# Reviewing a minibinder against a Campylobacter cyclophilin-like fold protein

Target sequence (possibly a single domain of the protein): MEIFVTIKEQKLKAVLTENSRALALYKELEKGDIIINASDYGGFEKSGKLPSPLPRNDEQITMQPCDIILYSGQTFVLAYDTNSWSLTRLGKLDGIGKDELKSY

Starting minibinder, 92 residues: HYKNIIINLEPQDDEEFIEFLEGIFEKVVAEKGLSLEELKEILKNPQEFAEEVRERIKEEYGIELSPEDARQLYIRYEGELRRELKRLEEEQ

Structure prediction before any mutation:
């Protein structure tokens, strides 16, 4: 499953994981584009709230740079560094490095 | 038609507001009077504790935090919890 993430006017490809939560996001995007107002917390991610919650399966993981993460069913995360928490992995952002993503 | 997520970047929160929330978080945690055993459990499974403190802050201060706000506040405070754990272990 492939989607696009537009950030700083850059349209980047993202490859979604084959799980029910990533599929739920994919199906929401079939209804139209999703707009997320995101900010940078803690120096390891940019995150913002989805318009509606998705099914979650948060598990103890360590997110990696360019991971796409769902937290607590409604927080959408673009990681540019590592963090260990109970999170749901959704996919991976392609075509950008961690330093450029952080600089946004 | 293609599937697109559009990210609008917002400025980071005001440092003074973050410090205010950190102070409240610290106060709520201090009021719980955590034991050595409770600290060990929190450090193993912090998500439940972060949610508990989030709920307590809403009840005591009327401040509605998101789950992400609580996660970020916990992460900023985790070093203090680890120091407190070490201090309590040395008292035994």
């Amino acid at each position: 499953m492939e989607i696009f993430v537009t950030i700083k006017e850059q349209k980047l490809k993202a490859v979604l994981t084959e799980n029910s939560r990533a599929l739920a996001l994919y199906k929401e995007l079939e209804k139209g584009d999703i707009i997320i107002n995101a900010s940078d917390y803690g120096g390891f991610e940019k995150s913002g709230k989805l318009p509606s919650p998705l099914p979650r399966n948060d598990e103890q993981i360590t997110m990696q740079p360019c991971d796409i993460i769902l937290y607590s069913g409604q927080t959408f995360v673009l990681a540019y560094d590592t963090n260990s928490w109970s999170l749901t992995r959704l996919g991976k952002l392609d075509g950008i490095g961690k330093d450029e993503l952080k600089s946004y | 038609h293609y599937k697109n997520i559009i990210i609008n970047l917002e400025p980071q929160d005001d440092e003074e507001f973050i410090e205010f929330l950190e102070g409240i978080f610290e106060k709520v945690v201090a009021e719980k009077g955590l034991s050595l055993e409770e600290l060990k459990e929190i450090l193993k499974n912090p998500q439940e504790f972060a949610e508990e403190v989030r709920e307590r802050i809403k009840e005591e201060y009327g401040i509605e935090l998101s789950p992400e706000d609580a996660r970020q506040l916990y992460i900023r405070y985790e070093g203090e919890l680890r120091r407190e754990l070490k201090r309590l272990e040395e008292e035994q």

The site had two parts. The binder's strand, Lys3 to Leu9, paired with target strands around Phe4 and Ile36, while its third and fourth helices lay against a surface that included target Tyr41, Phe44, Glu45 and Trp85.

All structures and effects on binding here are a model's predictions, presumably reasonable but never measured. Each variant changed the binder and was compared with the template, the best design up to that point.

## 1. Gln72 to Met

Gln72, in the fourth helix, rested against target Tyr41 and Phe44. With Met, predicted binding was stronger, and this became the template. Met kept both contacts and added target Gly42; its flexible, nonpolar chain probably suited the aromatic rings.

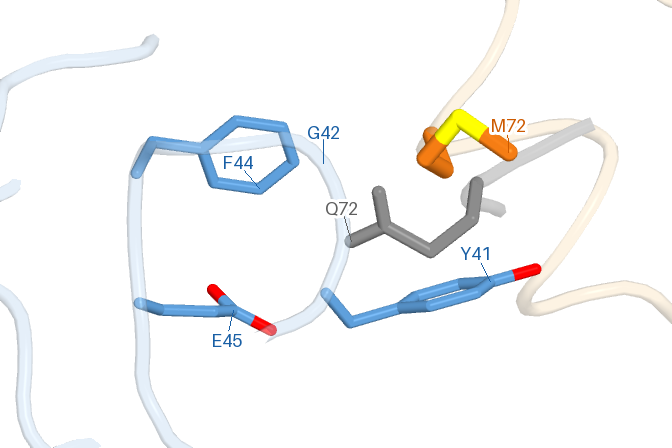
Gln72 to Met, old side chain gray and new orange, with target Tyr41, Gly42, Phe44 and Glu45 in blue. In every panel, a dashed line is a polar contact in that particular model; a bond that most other predictions lack is treated as absent in the text.

## 2. Glu10 to Val, Asp69 to Glu and Met72 to His

Loop residue Glu10 touched target Asn37 and Ala38, Asp69 hydrogen-bonded to target Tyr41, and Met72 lay against the aromatic patch. Together the changes were predicted to weaken binding greatly. Val10 added a backbone hydrogen bond to target Ser39 and His72 bonded to target Glu45, but Glu69 made no lasting contact. Losing the Tyr41 bond may have mattered, though no change was isolated.

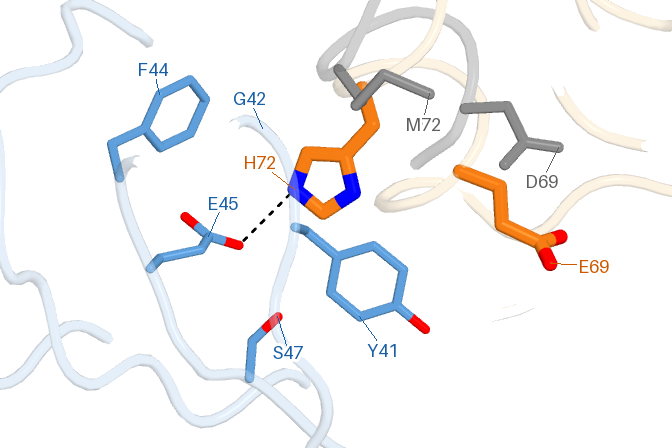
Met72 to His and Asp69 to Glu, with target Tyr41, Phe44 and Glu45.

## 3. Tyr2 to Glu

Tyr2, just before the strand, only grazed target Leu29 and Asp33. Predicted binding was essentially unchanged, so Tyr stayed. Glu met target Phe4 and formed a salt bridge with target Lys11, a pairing perhaps too exposed to add much.

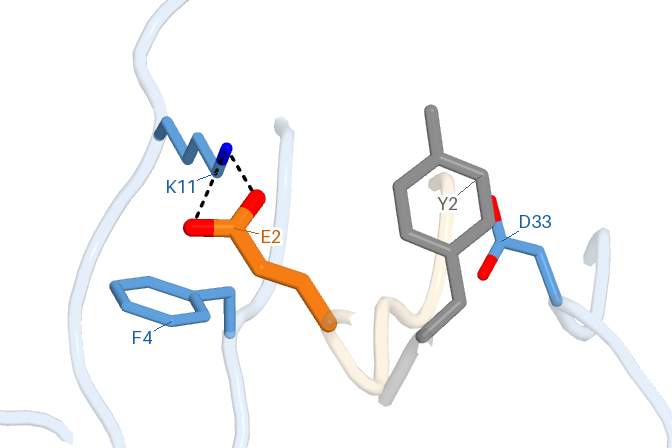
Tyr2 to Glu, with target Phe4, Lys11 and Asp33.

## 4. Glu68 to Asn

Glu68, in the fourth helix, formed a salt bridge with target Lys49 and touched target Tyr71. Asn was predicted to strengthen binding and was carried forward. It gave up the bridge but kept Tyr71, hydrogen-bonded to target Ser47 and reached target Thr75. A short, neutral amide may fit better near the target's acidic Glu45.

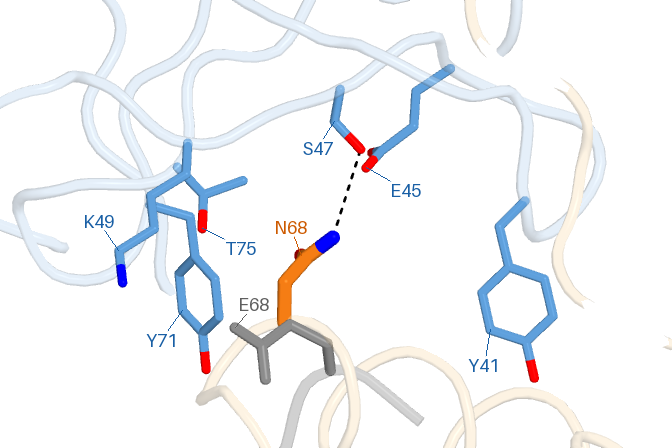
Glu68 to Asn, with target Glu45, Ser47, Lys49, Tyr71 and Thr75.

## 5. Pro67 to Ile

Pro67 sat at the start of the fourth helix, against target Ser72. Ile gave weaker predicted binding, although it kept that contact and added target Gln74. Proline's ring restricts the backbone and often suits a helix's first turn, which may have counted for more.

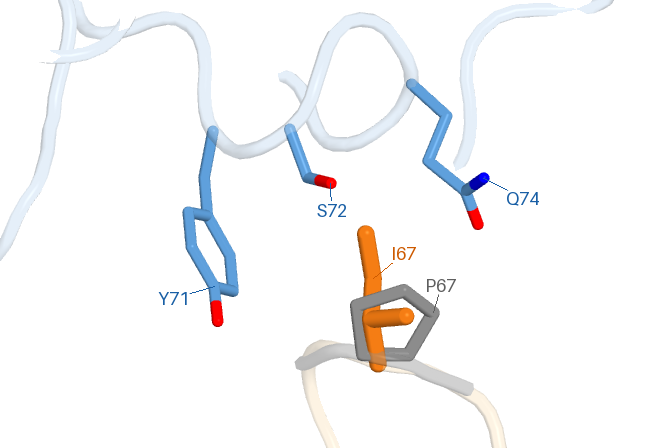
Pro67 to Ile, with target Tyr71, Ser72 and Gln74.

## 6. Gln12 to Met

Gln12, in the loop after the strand, touched target Asp40 and hydrogen-bonded to its backbone. Met left predicted binding about level and was not adopted. It preserved the contact without the hydrogen bond, at no evident cost here.

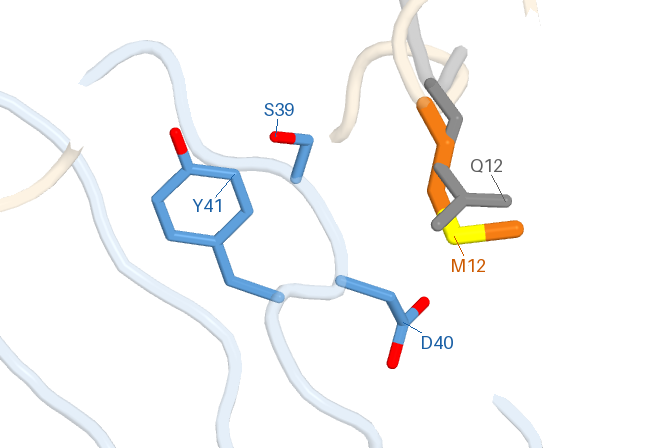
Gln12 to Met, with target Ser39, Asp40 and Tyr41.

## 7. Glu10 to Val and Ile18 to His

Glu10 lay against target Asn37 and paired with the backbone of target Ala38; Ile18, in the first helix, had no stable target contact. The pair was predicted to strengthen binding, and both entered the template. The backbones of Val10 and Pro11 gained hydrogen bonds to target Ser39, while His18 had no consistent partner. Valine favors extended backbones and may have helped the strand's end settle, but the credit could not be divided.

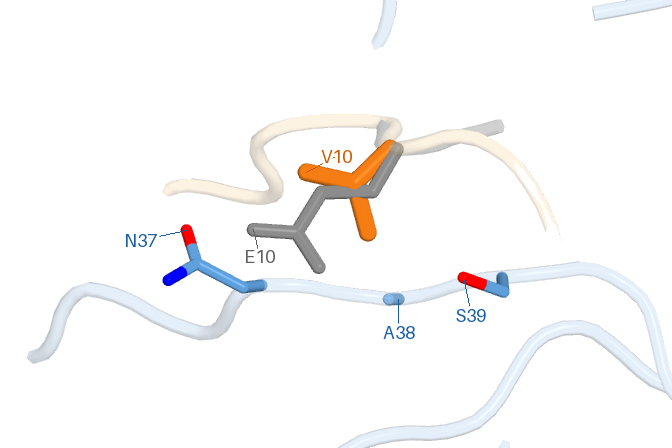
Glu10 to Val, with target Asn37, Ala38 and Ser39.

## 8. Pro67 to Ile

On the updated template, Pro67 still touched target Ser72. This time predicted binding was much weaker. Ile gained a backbone hydrogen bond to target Tyr71, but neighboring Asn68 lost a bond it had by then formed with target Glu45, suggesting a disturbed helix start.

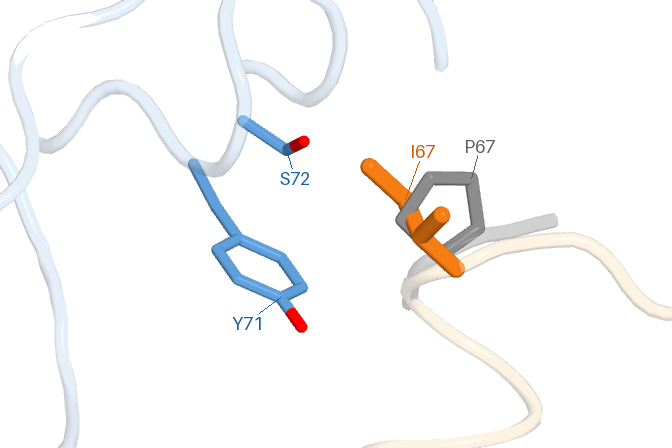
Pro67 to Ile, with target Tyr71 and Ser72.

## 9. Gln12 to Met

Gln12 still bonded to the backbone of target Asp40. In this background, Met was predicted to weaken binding. The hydrogen bond again disappeared, a plausible cost, but the contacts did not explain why the same loss had been tolerated earlier.

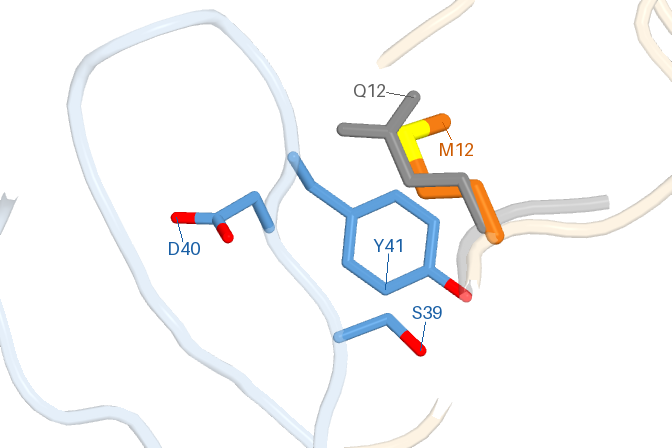
Gln12 to Met, with target Ser39, Asp40 and Tyr41.

## 10. Pro67 to Glu

Pro67's only partner was target Ser72. An acidic replacement made predicted binding far weaker. Glu hydrogen-bonded to Ser72 and formed a salt bridge with target Arg56, yet Asn68 lost its bonds to target Glu45 and Ser47, and Met72 lost contact with Glu45. The new interactions apparently could not repay the disruption along the helix.

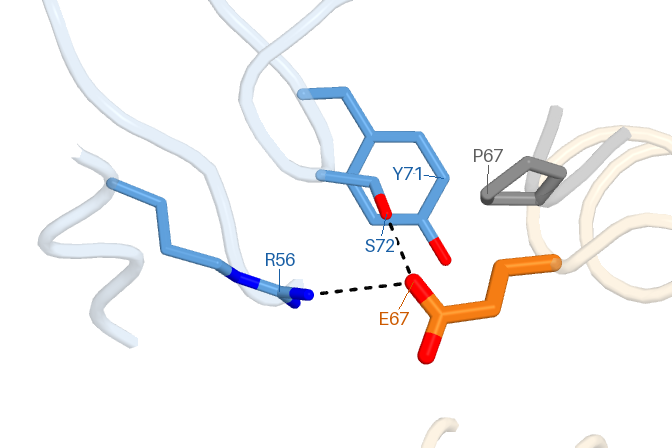
Pro67 to Glu, with target Arg56, Tyr71 and Ser72.

## 11. Pro67 to Leu

Leu, which generally favors helices, took the proline's place beside target Ser72. It was predicted to weaken binding sharply. Leu kept Ser72 and added packing and a backbone bond with target Tyr71, but Asn68 again lost target Glu45. Similar results from branched, nonpolar and charged replacements pointed to the proline's own geometry.

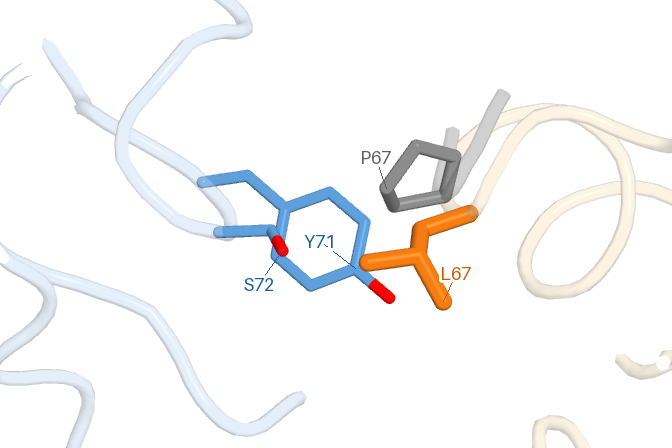
Pro67 to Leu, with target Tyr71 and Ser72.

## 12. Leu9 to Ile

Leu9 ended the strand, touching target Ile7, Lys8, Lys46 and Tyr104. Predicted binding hardly moved, and Leu was retained. Ile reached only the target's Ile7 and Lys46, so the other contacts seemed dispensable.

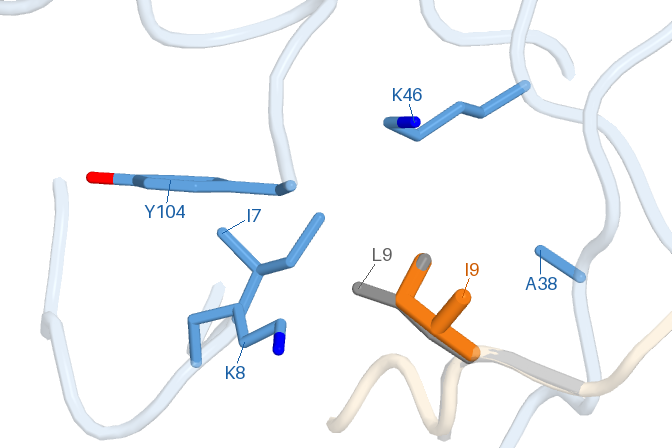
Leu9 to Ile, with target Ile7, Lys8, Lys46 and Tyr104.

## 13. Arg71 to Ile

Arg71, in the fourth helix, formed a salt bridge with target Glu45, hydrogen-bonded to target Asn83 and lay against target Tyr71 and Trp85. Predicted binding was much weaker with Ile. It held no stable contact, and elsewhere Pro46 left target Trp85 and the loop's bonds to target Ser39 vanished. A short, uncharged side chain presumably could not replace arginine's reach, charge and hydrogen bonding.

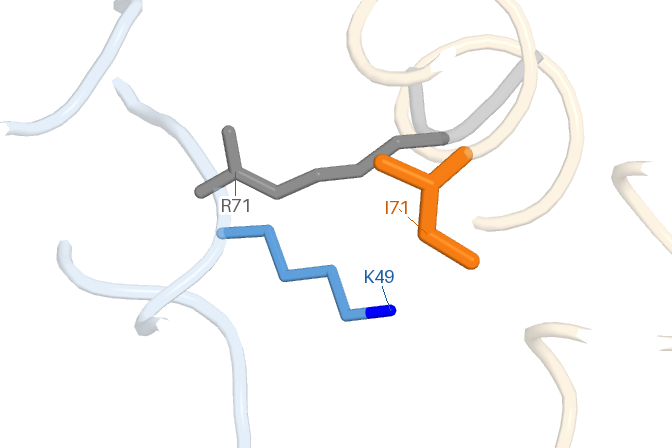
Arg71 to Ile, with the old binder overlaid on the new pose and target Lys49 shown.

## 14. Ile42 to Val, Met72 to His and Tyr74 to Phe

Ile42, in the second helix, had no regular target partner. Met72 touched target Tyr41, Phe44 and Glu45, and Tyr74 touched target Trp85. The combination was predicted to strengthen binding and became the template.

His72 kept all three contacts and hydrogen-bonded to Glu45, Phe74 stayed against Trp85, and Val42 remained off the interface. Asp69 bonded to target Tyr41 and Gln47 reached target Tyr71, though the bonds to target Ser39 were lost. Histidine's polar ring plausibly suited this mixed aromatic and acidic patch, but it was never tested alone. With Val10 and His72 both now accepted, Asp69 to Glu became the main suspect in variant 2.

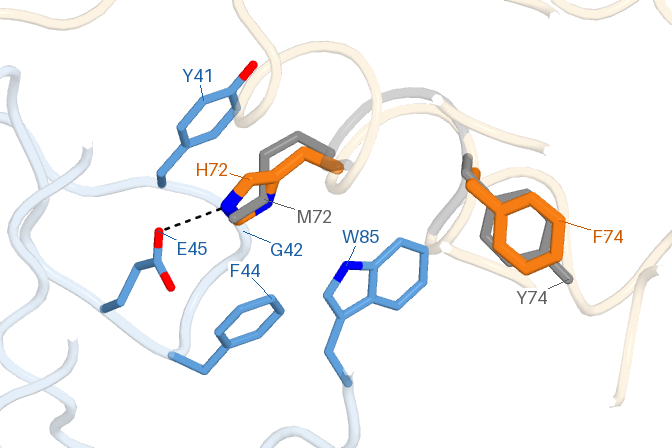
Met72 to His and Tyr74 to Phe, with target Tyr41, Phe44, Glu45 and Trp85.

## 15. Ile5 to Trp

From the strand, Ile5 nestled among target Ile3, Leu25, Leu29, Ile36 and Phe76. Trp weakened predicted binding. It kept the backbone pairing and added target Val5, Ile34 and Ile68, but lost Ile36, while binder Ile7 lost target Leu78. The large ring probably crowded this hydrophobic groove.

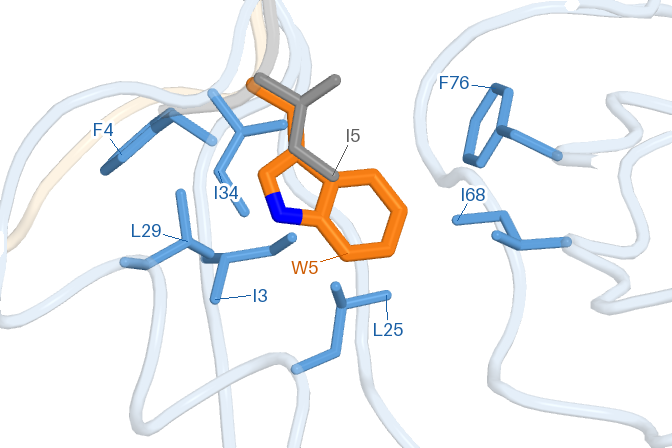
Ile5 to Trp, with target Ile3, Leu25, Leu29, Ile34, Ile68 and Phe76.

## 16. Lys3 to Asn

Lys3 began the strand, lying along target Ile3, Tyr26, Leu29 and Glu30 and pairing with the backbone of target Phe4. Asn made little difference to predicted binding and was not kept. Of those contacts only the backbone bond survived, suggesting that the side chain contributed little.

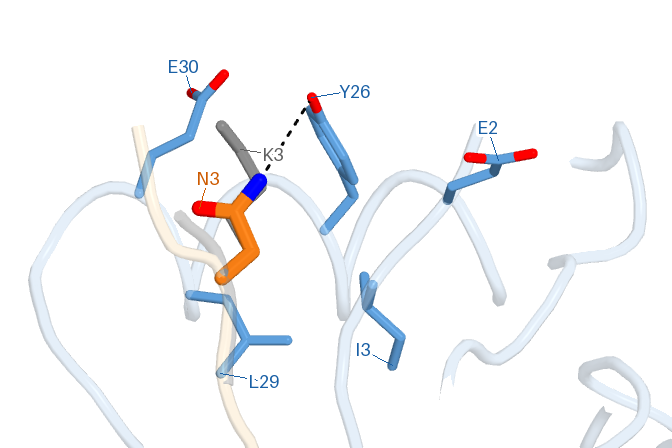
Lys3 to Asn, with target Ile3, Tyr26, Leu29 and Glu30.

## 17. Asn68 to His

Asn68 hydrogen-bonded to target Glu45 and Ser47 and touched target Tyr71 and Thr75. His was predicted to weaken binding substantially. It lay against target Tyr41 and Thr75 with neither hydrogen bond, and Asp69 lost its bond to Tyr41. Like Glu earlier, His may have been too large to make the compact amide's bonds.

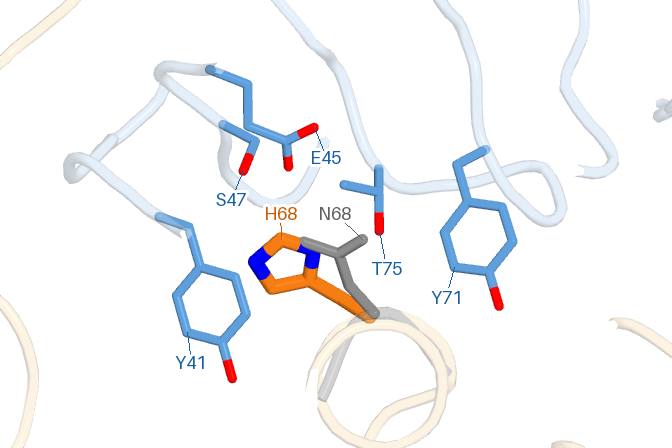
Asn68 to His, with target Tyr41, Glu45, Ser47, Tyr71 and Thr75.

## 18. Ile24 to Val and Ser66 to Glu

Neither Ile24, in the first helix, nor Ser66, just before the fourth, consistently touched the target. Predicted binding stayed similar, and the template stood. Val24 remained off the interface and Glu66 formed a salt bridge with target Lys49, while Gln12 lost its bond to target Asp40, perhaps offsetting any gain.

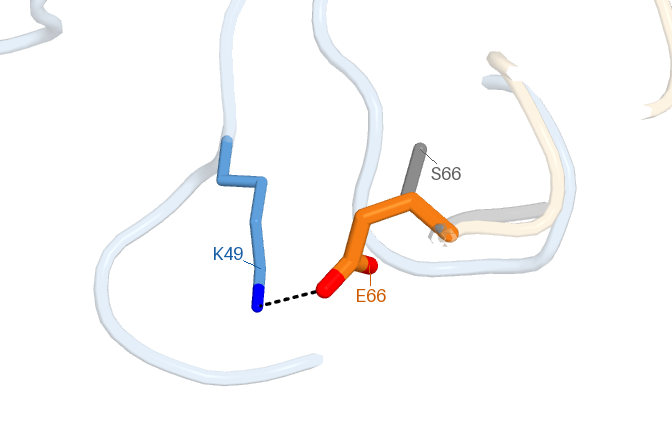
Ser66 to Glu, with target Lys49.

## 19. Tyr2 to Glu and Pro67 to Ile

Tyr2 brushed target Asp33, and Pro67 rested on target Ser72. Changing both made predicted binding far weaker. Glu2 again paired with target Lys11, Ile67 exchanged Ser72 for target Tyr71, and Gln47 lost its bond to target Ser86. Given the earlier single changes, removing the proline was the likelier cause.

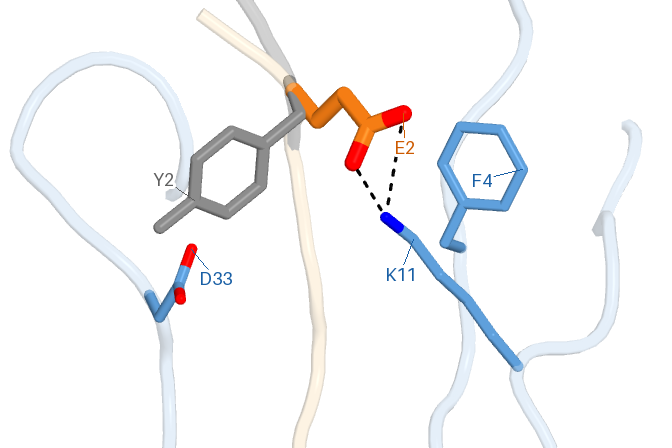
Tyr2 to Glu, with target Phe4, Lys11 and Asp33.

## The best design and what the target favors

Variant 14 was the best overall: HYKNIIINLVPQDDEEFHEFLEGIFEKVVAEKGLSLEELKEVLKNPQEFAEEVRERIKEEYGIELSPNDARHLFIRYEGELRRELKRLEEEQ

It differed from the start at Val10, His18, Val42, Asn68, His72 and Phe74. Its predicted binding was far stronger, with a confidently modelled interface in which His18 also touched target Tyr41.

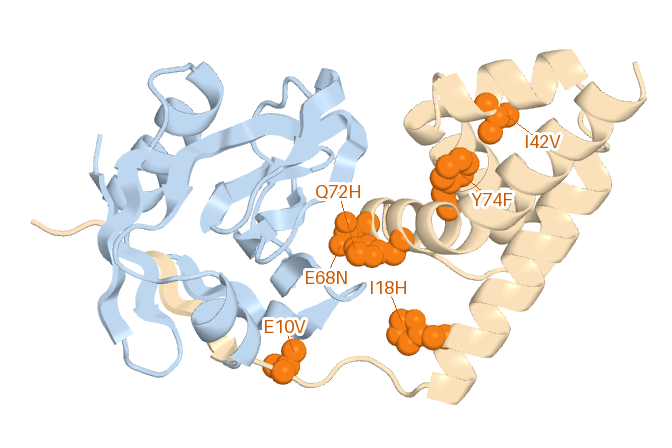
The final complex, target pale blue and binder pale orange, with changed side chains as orange spheres.

The predictions favored a binder strand paired with the target's backbone, with medium-sized aliphatic side chains at binder positions 5, 7 and 9. Positions 2 and 3 were more forgiving, and Gln was the safer choice at 12.

In the fourth helix, they favored rigid Pro at 67, a small neutral amide at 68 for target Glu45 and Ser47, and long, positive Arg at 71 for target Glu45, Asn83 and Trp85. Position 72 suited Met or His against target Tyr41 and Phe44. Asp69 and an aromatic residue at 74 seemed worth keeping, on less direct evidence.

The changes to avoid were replacing Pro67 or Arg71 and adding bulk at 5 or 68. New salt bridges at the rim brought no predicted gain in the variants that introduced them through binder positions 2, 66 or 67.